Fitting a minibinder to a MarR family regulator

A phenylalanine sits near the end of a helix in our target, a DNA-binding MarR family transcriptional regulator from Actinomycetes. Its ring lies between a proline-rich loop and a long helical stretch, and a 67-residue minibinder reaches across all three. Every structure here, and every gain, loss or tie in affinity, comes from computation rather than measurement.

The target: MAEDEQDAPASPTWLLRRLQTAMSDAEAAMARRLQIGPTDLAAMTHLTFAPEPIGPRELSGRLGITPGATTELVDRLERAGHLERRRDTHDRRRVQLHPSEATLAEVAGELSPLLRALDAAATGLDAHDRAVVAGYLGDVLAAYEGFAAQ

The starting binder: MSPVEELIREAEEAEEGSFEGRAVAAVLLNVLRGRFGDRLSDEDREELERLIRDGNPMAVVDFLRSQ

In silico complex, binder last:
């Protein structure tokens, strides 16, 4: 057993594994600060950044939980003032979920320092290095998406 | 300070085109949807989607202020 056999910190694959853990820890910390569960935070994140309003059925699918669990989650978030249900004016049986402005501001405020730090991390990369990183991350993304589609 | 005033301050601090800028712009779009819902025309919706893609949160703020 070699002690100092390889101080090889630059393995991109090893870093990706550690990144997954760090991202999970960051989400858990934010959930604690907002006083909601991790699945609740995941729901609010989907709702905050969705390009179009979504309803409970779509949310259930994105979260990978049952419709019943989604109903309980939405009820909890609505009672806490994080979102509200609104009926679609074109189909009154269709419900859309709208985050409250207070929660949107809280999420943005929690995320902005992290997002700024991520932007800053890229500042030192010239165009060539940015293309290399983007190419690698694109290949990683394709690998994960391909695995999930199986 | 109101939640929207906080978001506007965040928009003022975000660089155009940055990841932070895109995120704040998306959050502001949610504010617009919550306030105006179905009253937004298809043209307004398309413009807002473009502004988010461009990462220009202050343009979204300007749209919000214009009604």
């Amino acid at each position: 057993m070699a002690e100092d056999e390889q101080d090889a910190p630059a393995s991109p694959t090893w870093l990706l594994r550690r990144l997954q853990t760090a991202m999970s820890d960051a989400e858990a910390a934010m959930a604690r600060r907002l006083q909601i569960g991790p699945t609740d935070l995941a729901a609010m994140t989907h709702l905050t950044f969705a390009p179009e309003p979504i309803g409970p059925r779509e949310l259930s699918g994105r979260l990978g939980i049952t419709p019943g669990a989604t109903t309980e989650l939405v009820d909890r978030l609505e009672r806490a003032g994080h979102l509200e249900r609104r009926r679609d004016t074109h189909d009154r049986r269709r419900v859309q979920l709208h985050p409250s402005e207070a929660t949107l501001a809280e999420v943005a405020g929690e995320l902005s320092p992290l997002l700024r730090a991520l932007d800053a991390a890229a500042t030192g990369l010239d165009a060539h290095d940015r293309a290399v990183v983007a190419g690698y991350l694109g290949d990683v993304l394709a690998a994960y998406e391909g695995f999930a589609a199986q | 300070m109101s939640p929207v005033e906080e978001l506007i301050r965040e928009a003022e601090e975000a660089e155009e085109g940055s990841f932070e800028g895109r995120a704040v712009a998306a959050v502001l779009l949610n504010v617009l949807r919550g306030r105006f819902g179905d009253r937004l025309s298809d043209e307004d919706r398309e413009e807002l989607e473009r502004l988010i893609r461009d990462g220009n949160p202050m343009a979204v703020v300007d749209f919000l202020r214009s009604q």

The binder's second helix crosses that phenylalanine, the target's F49, while its first helix follows the target from E101 to R116. Each step mutates the template, meaning the best binder so far, and is compared with it.

We begin with R33Y. This binder should bind the target more avidly than the starting one. The arginine, on the second helix, lies along the target's P51, E52 and P53 and hydrogen bonds to the backbone at A50 and P51. Tyrosine keeps the P51 bond and rests against E52 and P53, while the binder's S18, A23 and L29 pick up the target's D119, F49 and P51, respectively. A flat ring may suit this proline-rich surface better than a flexible chain. R33Y enters the template.

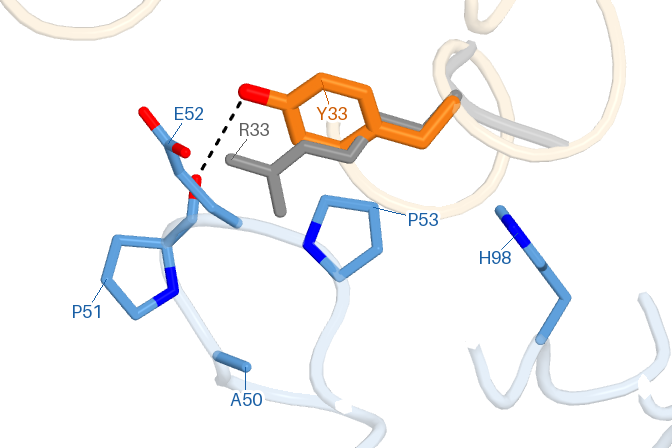
R33Y beside the target's A50 to P53, with the old side chain gray, the new one orange and target residues blue, as in every close-up. In every panel, a dashed line is a polar contact in that particular model; a bond that most other predictions lack is treated as absent in the text.

The likely effect of E10Y+F19G is that binding gets much weaker. In the template, E10 on the first helix hydrogen bonds to the target's S112, and F19 on the second nestles against L115 and L118. The variant has no reliable docked structure. Glycine removes a hydrophobic side chain and may loosen the helix, but either mutation could be responsible.

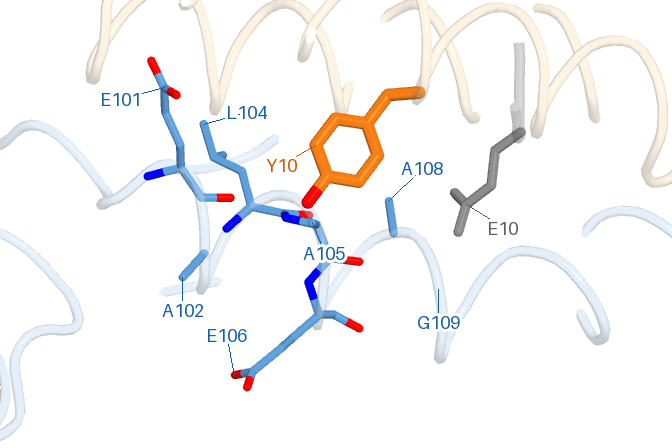
E10Y, overlaid on the template's pose, near the target's A105, A108 and G109.

Predicted affinity after R35H stands far below that of the template. R35, at the end of the second helix, forms a salt bridge with the target's E101. Histidine is shorter and mostly uncharged, so it is probably a poor substitute, though the modelled complex is too uncertain to show this.

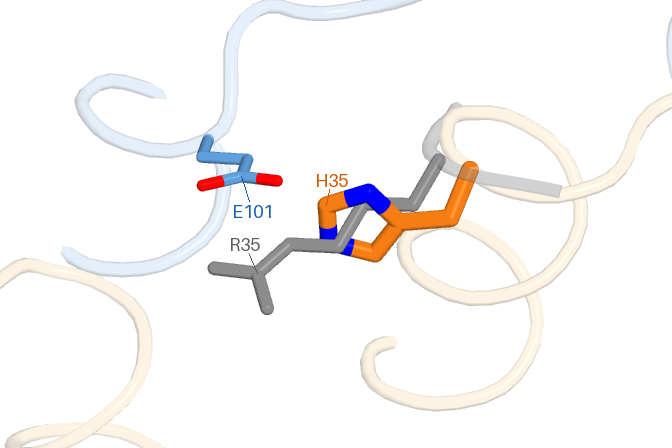
R35H with the target's E101.

E13Q seems, in the model, to leave affinity intact. The glutamate, on the first helix, only grazes the target's R116 in this template, and glutamine hydrogen bonds to it. The new bond brings no clear benefit, so E13 stays.

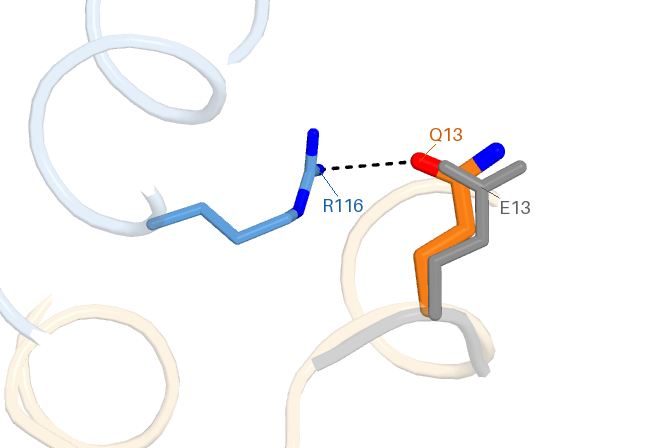
E13Q with the target's R116.

Modelled binding deteriorates after E10S. Serine gives up the hydrogen bond to the target's S112 and finds no lasting partner, presumably because it is too short. The binder's S18, A23 and L29 also lose the contacts they gained with R33Y.

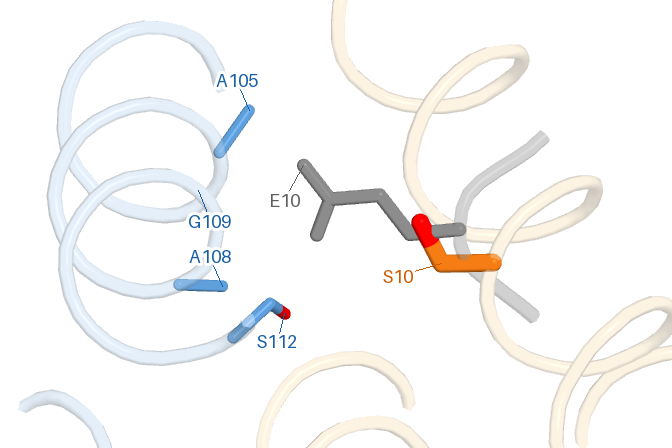
E10S facing the target's A105, A108, G109 and S112.

Introducing E10N lowers the binder's predicted affinity. Asparagine merely brushes the target's A108, G109 and S112, without the glutamate's hydrogen bond. A short polar side chain appears to offer little to this patch of small residues.

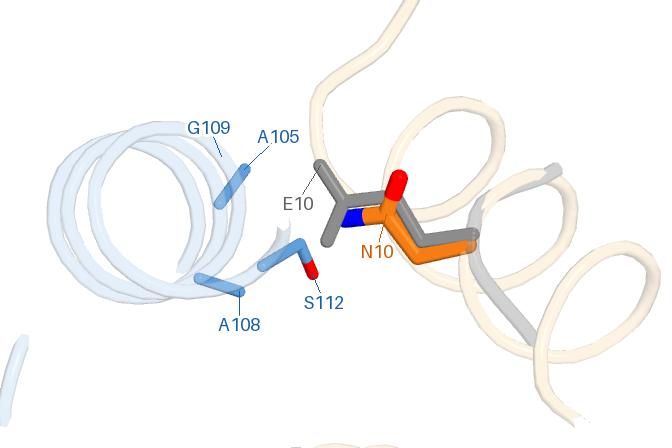
E10N facing the target's A105, A108, G109 and S112.

The binder with E10R should bind about as avidly as the template. Arginine trades the hydrogen bond to the target's S112 for packing against A108, although it brings a positive charge near R116. That bond is evidently replaceable, and covering the surface may matter more than charge. The template keeps E10.

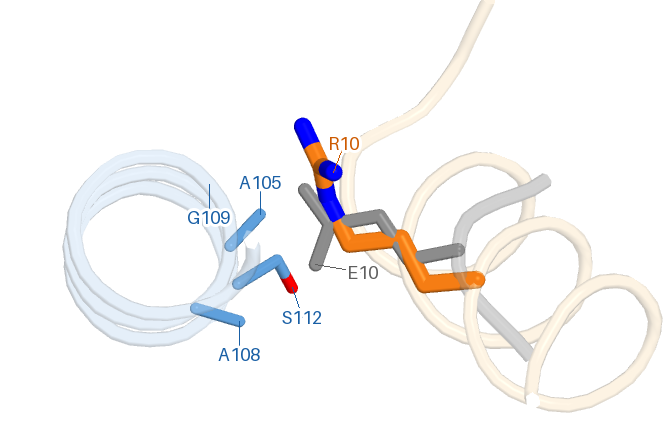
E10R facing the target's A105, A108, G109 and S112.

The likely effect of P3E is that binding gets much weaker. P3, at the start of the first helix, sits against the target's E101 and A102. Glutamate keeps those contacts and adds A105, so the packing does not account for the drop. Placing an acid beside E101, or giving up proline's rigidity, might.

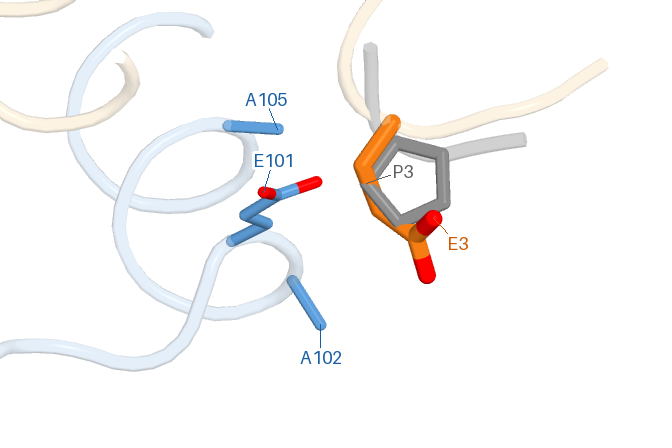
P3E with the target's E101, A102 and A105.

Predicted affinity after S18N stands far below the template's. The serine, in the loop leading into the second helix, hydrogen bonds to the target's D119. With asparagine, the model cannot settle on a placement for the binder. There may be little room for a larger side chain here.

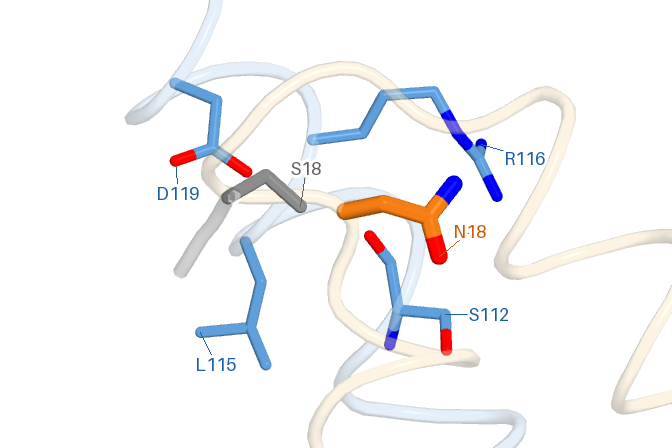
S18N, overlaid on the template's pose, near the target's L115, R116 and D119.

L29F+R35K seems to diminish predicted affinity sharply. On the second helix, L29 rests on the target's P51, which phenylalanine hardly reaches, and the binder's Y33 also loses its packing with the target's E52. Lysine preserves R35's salt bridge to the target's E101. The looser fit at the loop is a plausible cause, but the two mutations cannot be separated.

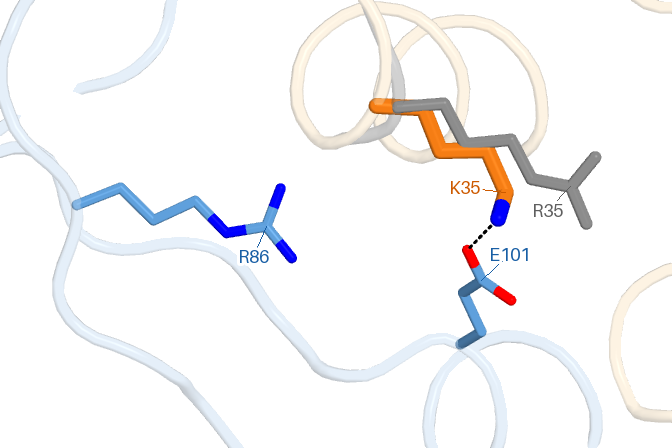
R35K with the target's R86 and E101.

Modelled binding deteriorates badly after P3W+A23I. Both mutations enlarge small residues at the interface, P3 against the target's E101 and A102, and A23 on the second helix against its F49. No convincing complex emerges. Crowding at either spot could be the reason.

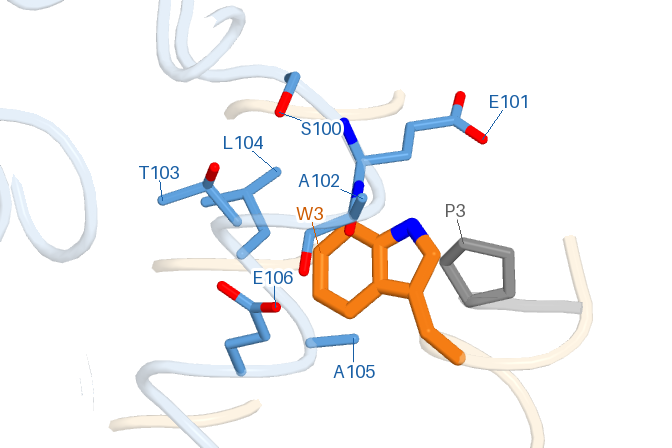
P3W, overlaid on the template's pose, near the target's E101, A102 and A105.

Introducing S18D greatly lowers predicted affinity. Serine's hydrogen bond to the target's D119 gives way to one acid pressed against another. Repulsion probably contributes, but neutral asparagine fares badly too, so size may be the shared problem.

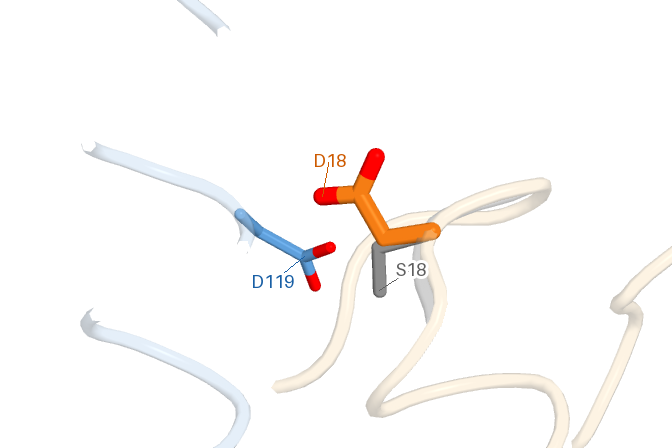
S18D with the target's D119.

The binder with F19Y should bind about as avidly as the template. Like phenylalanine, tyrosine lies against the target's L115 and L118, and its backbone hydrogen bonds to D119. The added hydroxyl finds no partner on the target, and the mutation is not kept.

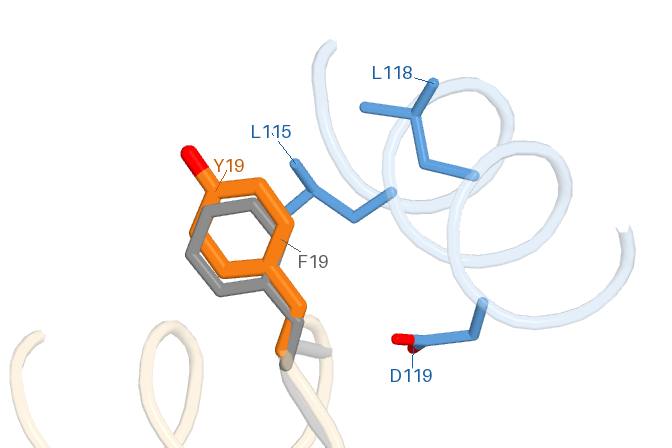
F19Y with the target's L115, L118 and D119.

The likely effect of E10L+F19L is that binding gets stronger. L10 drops the hydrogen bond to the target's S112 and packs against A108, while L19 retains phenylalanine's contacts with L115, L118 and D119. Leucine favors helices and plausibly suits both nonpolar patches, though neither mutation is tested alone. Both join the template.

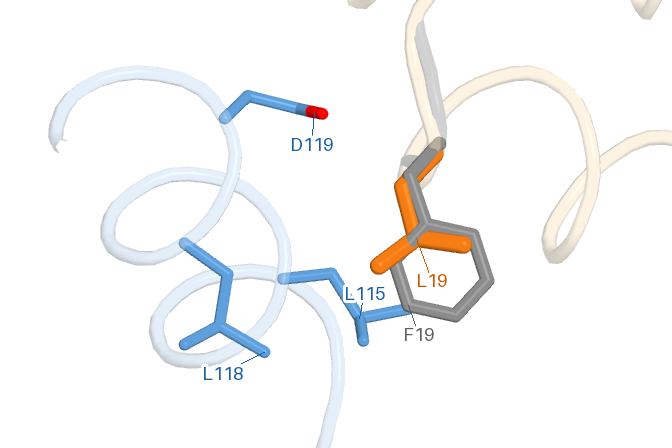
F19L with the target's L115, L118 and D119.

Predicted affinity after E49K stands above that of the template. The binder's E49, on its third helix, has no consistent contact with the target, though it lies near the target's E52 in the starting design. Lysine reaches E52 and forms a salt bridge, and the binder's A23 returns to the target's F49. Turning a possible repulsion into an attraction probably explains the gain, and E49K is carried forward.

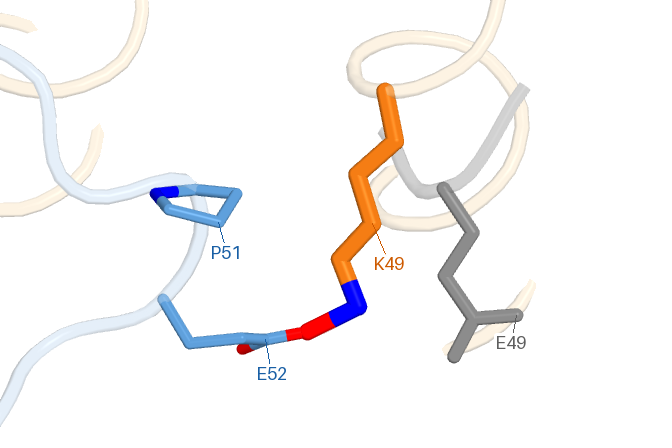
The binder's E49K with the target's P51 and E52.

L19K+D38R seems to diminish predicted affinity severely. L19 covers the target's L115 and L118, while D38, in the loop after the second helix, hydrogen bonds to the target's T89. The variant yields no trustworthy arrangement of the two proteins. A charge on the leucine patch could be costly, as could losing the T89 bond.

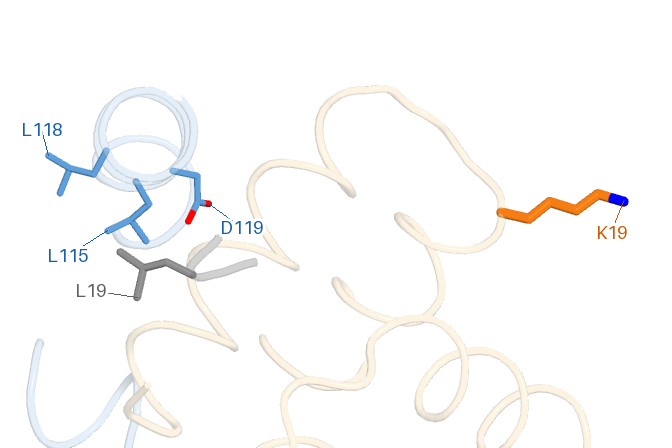
L19K, overlaid on the template's pose, near the target's L115, L118 and D119.

Modelled binding remains comparable after E13A. In this template E13 forms a salt bridge with the target's R116, and alanine scarcely meets it. Together with E13Q, this suggests the position contributes little, perhaps because the binder's E20 also pairs with R116. The template is unchanged.

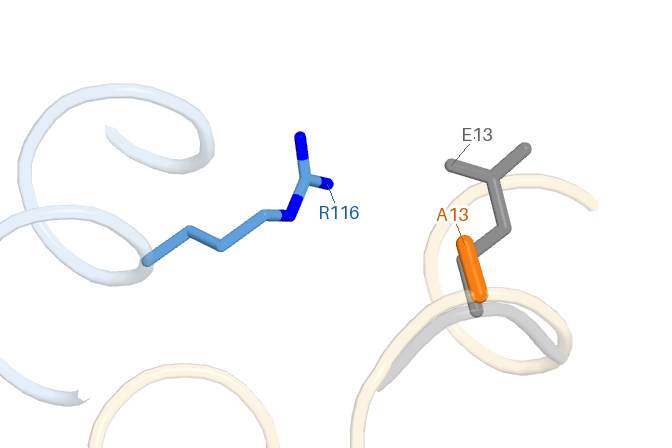
E13A with the target's R116.

The best design overall is R33Y+E10L+F19L+E49K. Its modelled interface is confident, and it is predicted to bind far better than the starting binder.

The final binder: MSPVEELIRLAEEAEEGSLEGRAVAAVLLNVLYGRFGDRLSDEDREELKRLIRDGNPMAVVDFLRSQ

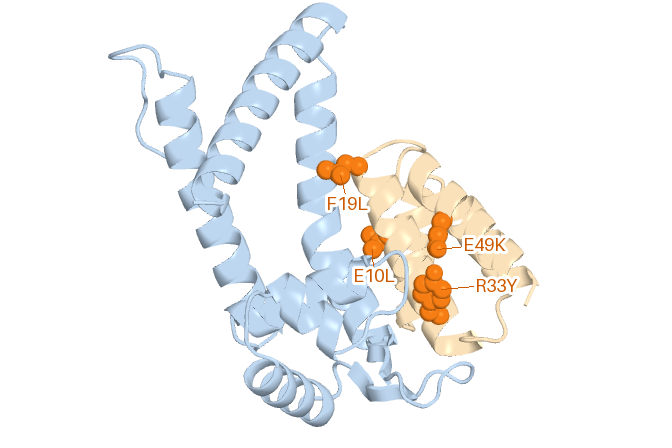
The final complex, with the target pale blue, the binder pale orange and the side chains that differ from the start as orange spheres.

For this target, the predictions favor a nonpolar center with polar partners around it. The binder's A23, A26 and V27 cover the target's F49, with N30 hydrogen bonding to the backbone nearby, although none of these is varied alone. At the target's P51 to P53 loop, the favored binder residues are tyrosine at 33 and lysine at 49, the latter paired with the target's E52.

Along the target's helical stretch, binder position 19 does well with leucine or an aromatic ring against L115 and L118. Position 10 appears to need a side chain that engages the target's A108 or S112, and leucine there, paired with L19, is the best option tried. The binder's P3 and R35, both beside the target's E101, are best left alone, as is the small S18 near its D119. Position 13 is forgiving.

The predictions argue against short polar residues at binder position 10, glutamate at 3, asparagine or aspartate at 18, and histidine at 35. Glycine or lysine at 19, and bulkier residues at 3, 23 or 29, also call for caution, though each appears only alongside another mutation.